Biochemist: The target is DNA polymerase subunit beta from Bacteria, and the binder is a 90-residue miniprotein. These are the two sequences.

Target: MDVSAETLISQLRQHAPVCSERFGVHSLRLFGSWARGTATSSSDVDLLVAFDGPATARRFYGLQLFLEDLLQQPVDLVTEQALRQELRPAVEADAIPL
Starting binder: MRRKLRRIRRIIDEIIDVLMPNDPNAADQVIALLNKILDMLSPSDPLAVYAREMKKIVPSAFGDDYDEEQPERFFYLTRRFQRLMRELQQ

Backbone model:
Amino acid sequence: MDVSAETLISQLRQHAPVCSERFGVHSLRLFGSWARGTATSSSDVDLLVAFDGPATARRFYGLQLFLEDLLQQPVDLVTEQALRQELRPAVEADAIPL
Amino acid sequence: MRRKLRRIRRIIDEIIDVLMPNDPNAADQVIALLNKILDMLSPSDPLAVYAREMKKIVPSAFGDDYDEEQPERFFYLTRRFQRLMRELQQ
Repeated sequence: MDVSAETLISQLRQHAPVCSERFGVHSLRLFGSWARGTATSSSDVDLLVAFDGPATARRFYGLQLFLEDLLQQPVDLVTEQALRQELRPAVEADAIPL
Repeated sequence: MRRKLRRIRRIIDEIIDVLMPNDPNAADQVIALLNKILDMLSPSDPLAVYAREMKKIVPSAFGDDYDEEQPERFFYLTRRFQRLMRELQQ
């Protein structure tokens, strides 16, 4: 069963209210191979998150586990604050708002 | 090696479970769990490098020396650890 990028983006957008209400997600953006259209079935889903308050373990890990269950793919969750400076231009170029 | 990686994965899952309730006693439990991981690895193992860095910041991420920016560093290191574990299983 190959998941298309379109299906993955649709699932993420459909569940954006849950991410906001349960985990305090202010923004979520897809980046990396799924955003570029080069992902394989073994590719991690790279997501950039900003929370509406502190990035607690409950919010961070709760969101990661929820999304892995939803997408049935490994999720590589990165906060906006933790994003390394040298990687930011490439990430911003590819990022798709969800 | 595969049995060892599965045991380490269960310990990482336990660390996450201990941290999610935001219990004030979580820091000591997480340090103990990280020590269990380190006891299973050679000091030069790339997984051990991550685990030592995670252990180093536990007091500032979740303990008495709290700094509001440090939890995100711990989460980043956990992500790198888990990604490396997935790569090693292939």

Structural biologist: Every structure and every effect we discuss is computed by a structure prediction model; nobody has measured binding.

Biochemist: The first variant carries Glu69→Met + Arg86→Ile, both in the binder's helix 4. How does it compare with the starting design, our first reference?

Structural biologist: It is predicted to weaken binding by a large margin, so the reference stays. Glu69 has only a slight contact with target Gln81, and Met69 rests on it more fully. Arg86 forms a salt bridge with target Asp44 and lies against Pro74, whereas Ile86 holds no lasting contact. Binder Arg79 also trades its salt bridge with Asp76 for one with target Glu68. Ile cannot pair with an acid, which probably hurts, though the two mutations were not separated.

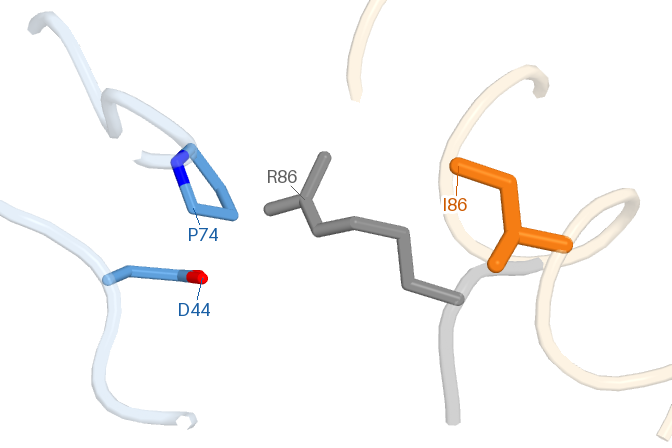
Close-up of Arg86→Ile, with the old side chain in gray, the new one in orange, and target residues Asp44 and Pro74 in blue. These views use one predicted model apiece and draw its polar contacts as dashes; only those that persist from model to model count as bonds in the text.

Biochemist: What about Phe75→Leu, also in helix 4?

Structural biologist: Predicted affinity falls sharply, and the reference is unchanged. Phe75 sits among target residues Ala55, Thr56, Ala57, Phe60 and Tyr61. The model does not place Leu75 reliably, so its contacts cannot be read. A likely reason is that Leu is smaller and lacks the aromatic ring that fills this greasy patch.

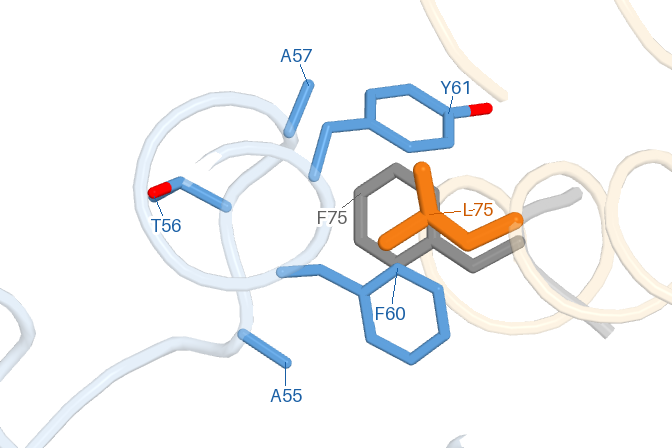
Close-up of Phe75→Leu with target residues Ala55, Thr56, Ala57, Phe60 and Tyr61.

Biochemist: Next is Tyr76→Phe, one position along the same helix. It removes a single hydroxyl.

Structural biologist: The score hardly moves, and the mutation is not carried forward. Tyr76 only grazes target Arg84, and Phe76 only grazes Ala82. Phe75 loses its contact with Ala55. With so little contact on either side of the change, the hydroxyl probably contributes little here.

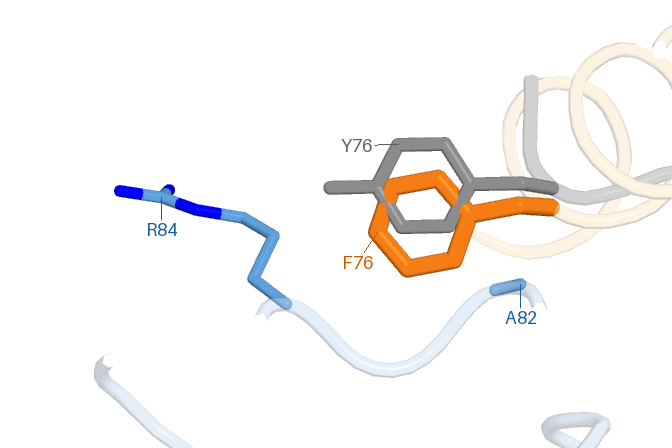
Close-up of Tyr76→Phe with target residues Ala82 and Arg84.

Biochemist: Then a pair, Met20→Glu + Phe75→Ser, spanning helix 1 and helix 4.

Structural biologist: This variant is a much poorer predicted binder, so the reference holds. Met20 lies against target Arg58 and Tyr61, and Phe75 fills its patch from Ala55 to Tyr61. Neither replacement has a dependable modelled position. Both put polar side chains where greasy ones were, a probable cause. Phe75→Leu alone was already costly, so Ser75 likely shares the blame, but Glu20's part is unknown.

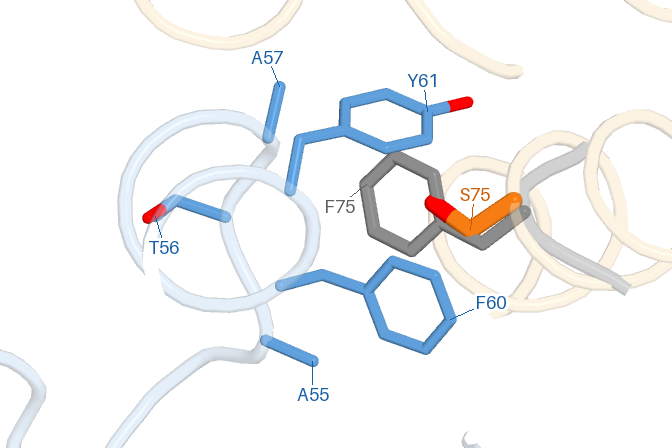
Close-up of Phe75→Ser, the variant laid onto the earlier design's pose, with target residues Ala55, Thr56, Ala57, Phe60 and Tyr61.

Biochemist: How does Pro21→Ala + Glu72→Asn do? Residue 21 is in helix 1 and residue 72 in helix 4.

Structural biologist: It is superior by the score and becomes the new reference. Neither Pro21 nor Ala21 holds a steady target contact. Glu72 hydrogen-bonds to target Thr79 and touches Ala55, Thr79 and Gln81; Asn72 keeps all of that except Ala55. The contacts therefore do not explain the gain, nor do they show which mutation brings it.

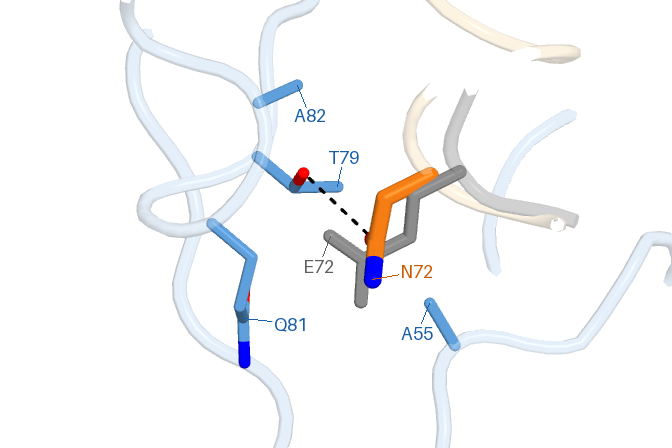
Close-up of Glu72→Asn with target residues Ala55, Thr79, Gln81 and Ala82.

Biochemist: On that new reference, take Thr78→Asn + Arg86→Pro, both in helix 4.

Structural biologist: This one is expected to be a weaker binder, and it is dropped. Thr78 both hydrogen-bonds to target Tyr61 and packs against it; Asn78 keeps only the hydrogen bond. Arg86 loses its salt bridge with Asp44 and its contact with Pro74, and Pro86 puts nothing steady in their place. The missing positive charge is a plausible cause, but Asn78 may contribute too.

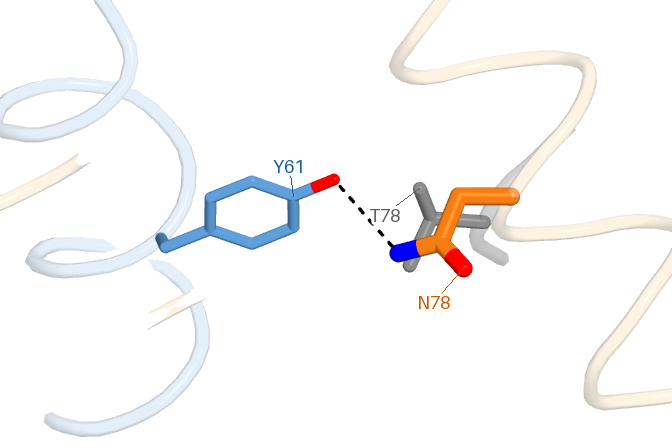
Close-up of Thr78→Asn with target residue Tyr61.

Biochemist: And Asn72→Asp + Phe75→Leu?

Structural biologist: Binding is predicted to weaken greatly, so this variant is not kept. Asp72 retains the hydrogen bond to Thr79 and the packing on Thr79 and Gln81. Leu75, this time placed by the model, reaches Ala55, Phe60 and Tyr61 but not Thr56 or Ala57. Leu's smaller size is the likelier problem, since Phe75→Leu also failed by itself, although a cost from Asp72 is not excluded.

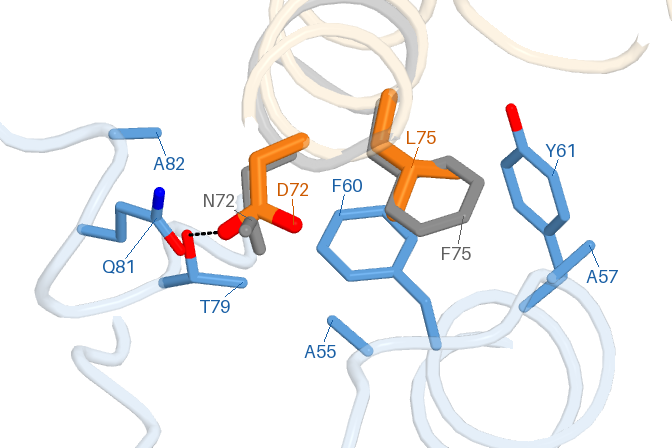
Close-up of Asn72→Asp and Phe75→Leu with target residues Ala55, Ala57, Phe60, Tyr61, Thr79, Gln81 and Ala82.

Biochemist: Arg83→Lys in helix 4 keeps the positive charge. Does the swap matter?

Structural biologist: It does: predicted affinity rises, and Lys83 joins the reference. Arg83 has salt bridges with target Asp44, Asp46 and Asp76, while Lys83 is left with the one to Asp44. Arg79 also loses its salt bridge with Asp76, and Arg86 its packing on Pro74. That is fewer contacts, not more, so the improvement is unexplained.

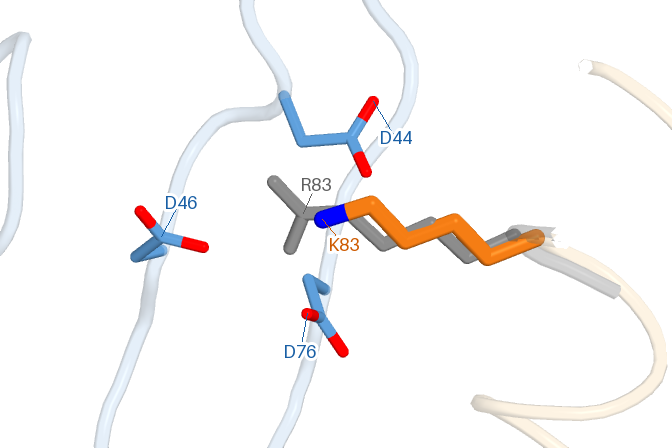
Close-up of Arg83→Lys with target residues Asp44, Asp46 and Asp76.

Biochemist: Now two tyrosines, Met20→Tyr in helix 1 + Glu68→Tyr in a binder loop.

Structural biologist: The pair is inferior by the score, and the reference stands. Met20 packs against target Ala57, Arg58 and Tyr61. Tyr20 touches only Arg58, to which its backbone also hydrogen-bonds. Binder Glu68 has no steady contact, whereas Tyr68 lies on target Pro54, and Tyr76 gains Val78. Perhaps the bulkier, stiffer Tyr20 fits less well than Met, but the pair does not isolate it.

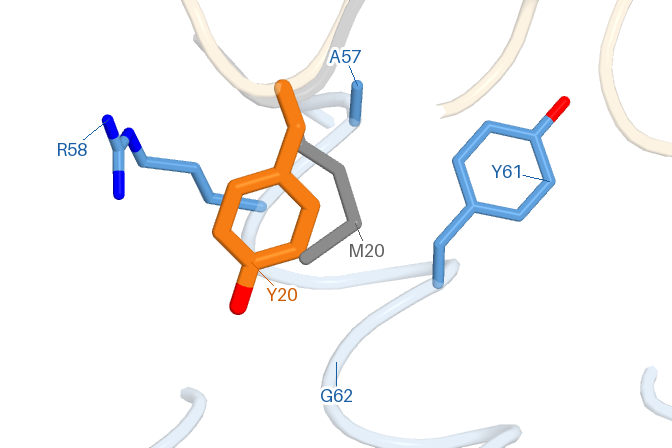
Close-up of Met20→Tyr with target residues Ala57, Arg58, Tyr61 and Gly62.

Biochemist: Phe74→Ile comes next, in helix 4 beside Phe75.

Structural biologist: It is a far poorer predicted binder and is set aside. Yet Phe74 and Ile74 each make just a faint contact with target Tyr61, so the interface does not account for the drop. The aromatic ring may matter inside the binder itself, but these contacts cannot show that.

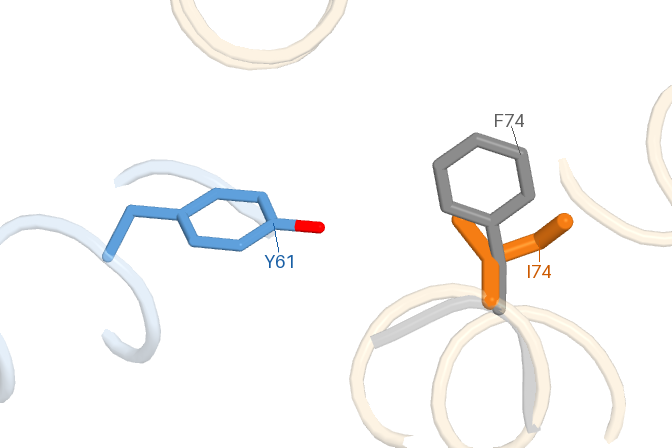
Close-up of Phe74→Ile with target residue Tyr61.

Biochemist: What does Arg73→Tyr do, on the other side of Phe74 in sequence?

Structural biologist: It is predicted to strengthen binding and is carried forward as the reference. Arg73 has no steady target contact. The side chain of Tyr73 hydrogen-bonds to the backbone of target Gln81 and packs on Ala82, while neighboring Tyr76 gains Arg84. Tyr offers both a ring and a hydroxyl, which probably suits this edge.

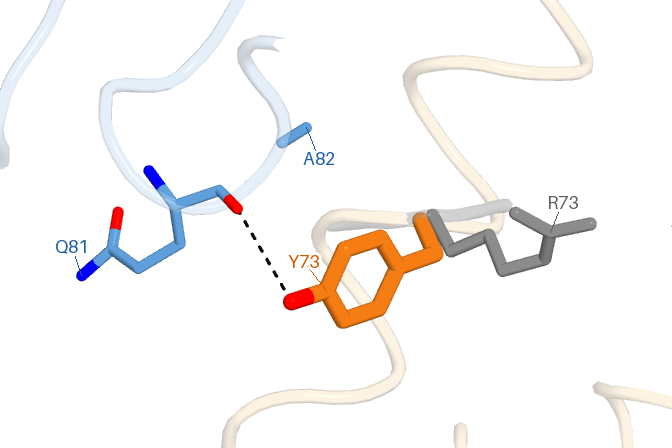
Close-up of Arg73→Tyr with target residues Gln81 and Ala82.

Biochemist: Consider Thr78→Ile alone, then.

Structural biologist: Predicted affinity drops a long way, and Thr78 remains. Its hydrogen bond to Tyr61 disappears, and Ile78 merely skims that residue. Met20 also loses Arg58, and Tyr73 loses both Gln81 and Ala82, while Arg79 gains a salt bridge with Asp76. Ile's side chain cannot hydrogen-bond, which fits the loss.

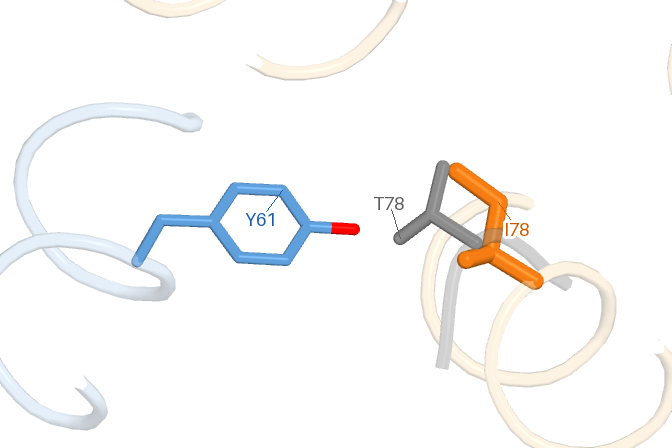
Close-up of Thr78→Ile with target residue Tyr61.

Biochemist: Tyr76→Phe returns, now joined to Arg79→Lys.

Structural biologist: Together they are expected to make a weaker binder, so neither is adopted. Phe76 keeps Val78 and Ala82 but loses Arg84. Arg79 packs on Phe60 and Gln64, and its side chain hydrogen-bonds to the backbone of Val75; Lys79 preserves all this and adds a hydrogen bond to Gln64. Tyr76→Phe was neutral earlier, when Tyr76 had fewer contacts. Losing Arg84 may count now, but Lys79 could equally be at fault.

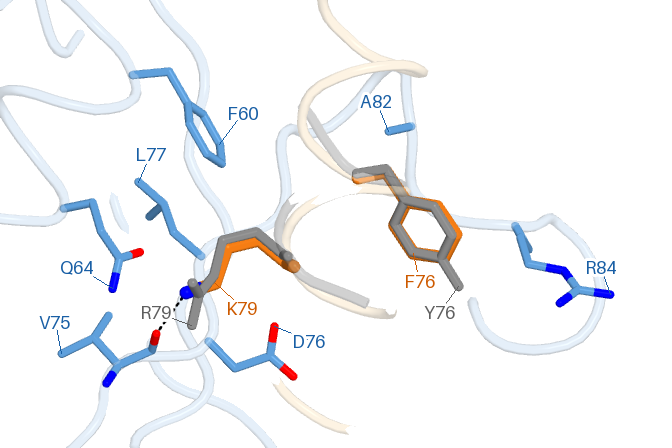
Close-up of Tyr76→Phe and Arg79→Lys with target residues Phe60, Gln64, Val75, Asp76, Leu77, Ala82 and Arg84.

Biochemist: Arg9→Lys, in helix 1?

Structural biologist: It scores about level with the reference, which is retained. Neither side chain has a steady target contact and the charge is the same, so a flat result is unsurprising.

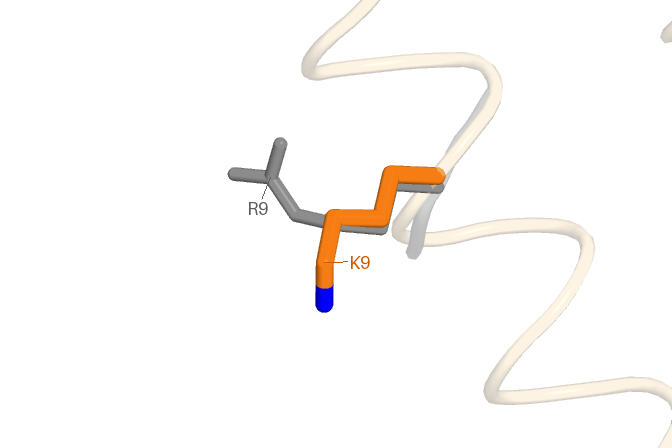
Close-up of Arg9→Lys, with no target residue close enough to be drawn.

Biochemist: Asn72→Glu + Arg79→Ser puts the original Glu72 back alongside a new residue 79.

Structural biologist: That variant is inferior by the score, and the reference persists. Glu72 regains Ala55 and keeps its other contacts. Ser79 loses Phe60 and Gln64, and its side chain hydrogen-bonds to the backbone of Leu77 instead of Val75. Tyr73 also loses Gln81 and Ala82, despite small gains elsewhere. Ser is probably too short to replace Arg's reach, though Glu72 may share the cost.

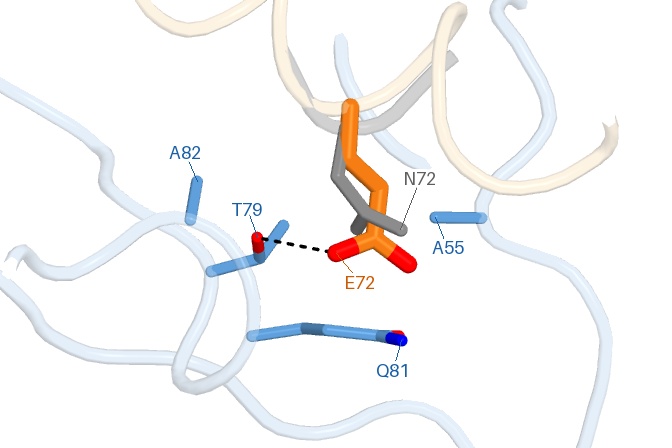
Close-up of Asn72→Glu with target residues Ala55, Thr79, Gln81 and Ala82.

Biochemist: And Thr78→Arg + Lys83→Ile, again in helix 4?

Structural biologist: Binding is predicted to be much weaker, and the reference is kept. Arg78 still packs on Tyr61 but loses the hydrogen bond. Lys83 gives up salt bridges with Asp44 and Asp76, leaving Ile83 a passing contact with Asp76. Met20 loses Ala57 and Arg58, and Tyr73 its hydrogen bond, although Arg79 gains a salt bridge with Asp46. Removing a positive charge beside acids likely hurts, but the shares cannot be divided.

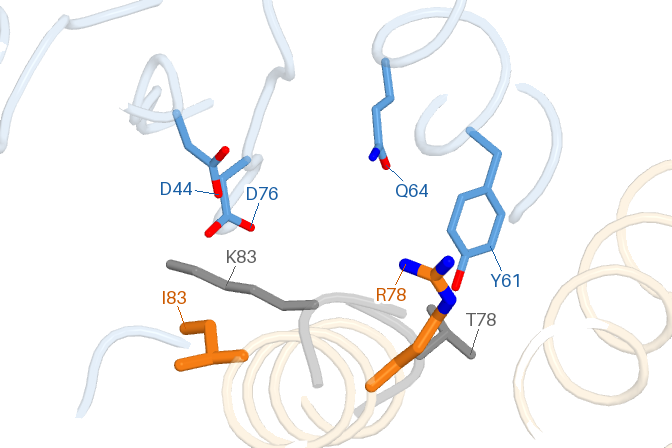
Close-up of Thr78→Arg and Lys83→Ile with target residues Asp44, Tyr61, Gln64 and Asp76.

Biochemist: So which design finishes best?

Structural biologist: The reference with Pro21→Ala, Glu72→Asn, Arg83→Lys and Arg73→Tyr. It is predicted to bind far better than the starting design.

Final binder: MRRKLRRIRRIIDEIIDVLMANDPNAADQVIALLNKILDMLSPSDPLAVYAREMKKIVPSAFGDDYDEEQPNYFFYLTRRFQKLMRELQQ

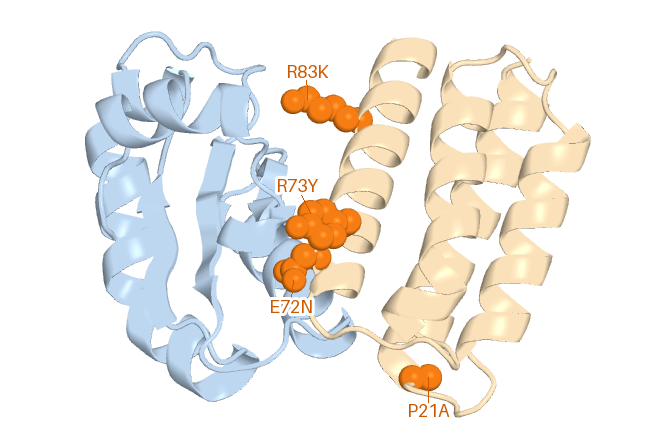
The whole final complex, target in pale blue and binder in pale orange, with the side chains that differ from the start as orange spheres.

Biochemist: What does this target want from a binder?

Structural biologist: The predictions favor a large aromatic at 75, set among Ala55, Thr56, Ala57, Phe60 and Tyr61; Leu falls well short, and Ser did so in a pair. They favor Thr at 78, small enough to pack on Tyr61 and able to hydrogen-bond to it. Ile lost heavily there, and Asn and Arg fared poorly in pairs. Phe74 also seems worth keeping, for reasons the contacts do not reveal.

Around Asp44 and Asp76, positive charge is favored: Lys at 83 and Arg at 86. Uncharged replacements appeared only in losing pairs, so their individual costs are uncertain. Tyr at 73 adds useful contact with Gln81 and Ala82. Met at 20 and Arg at 79 look preferable to the alternatives tried, again only in pairs. Asn72 arrived in a successful pair, so its own merit is unproven.

The main things to avoid are shrinking Phe75, losing Thr78's hydrogen bond, and stripping positive charge facing the acids. Counting contacts is not enough, either: Arg83→Lys makes fewer, yet is predicted to bind better.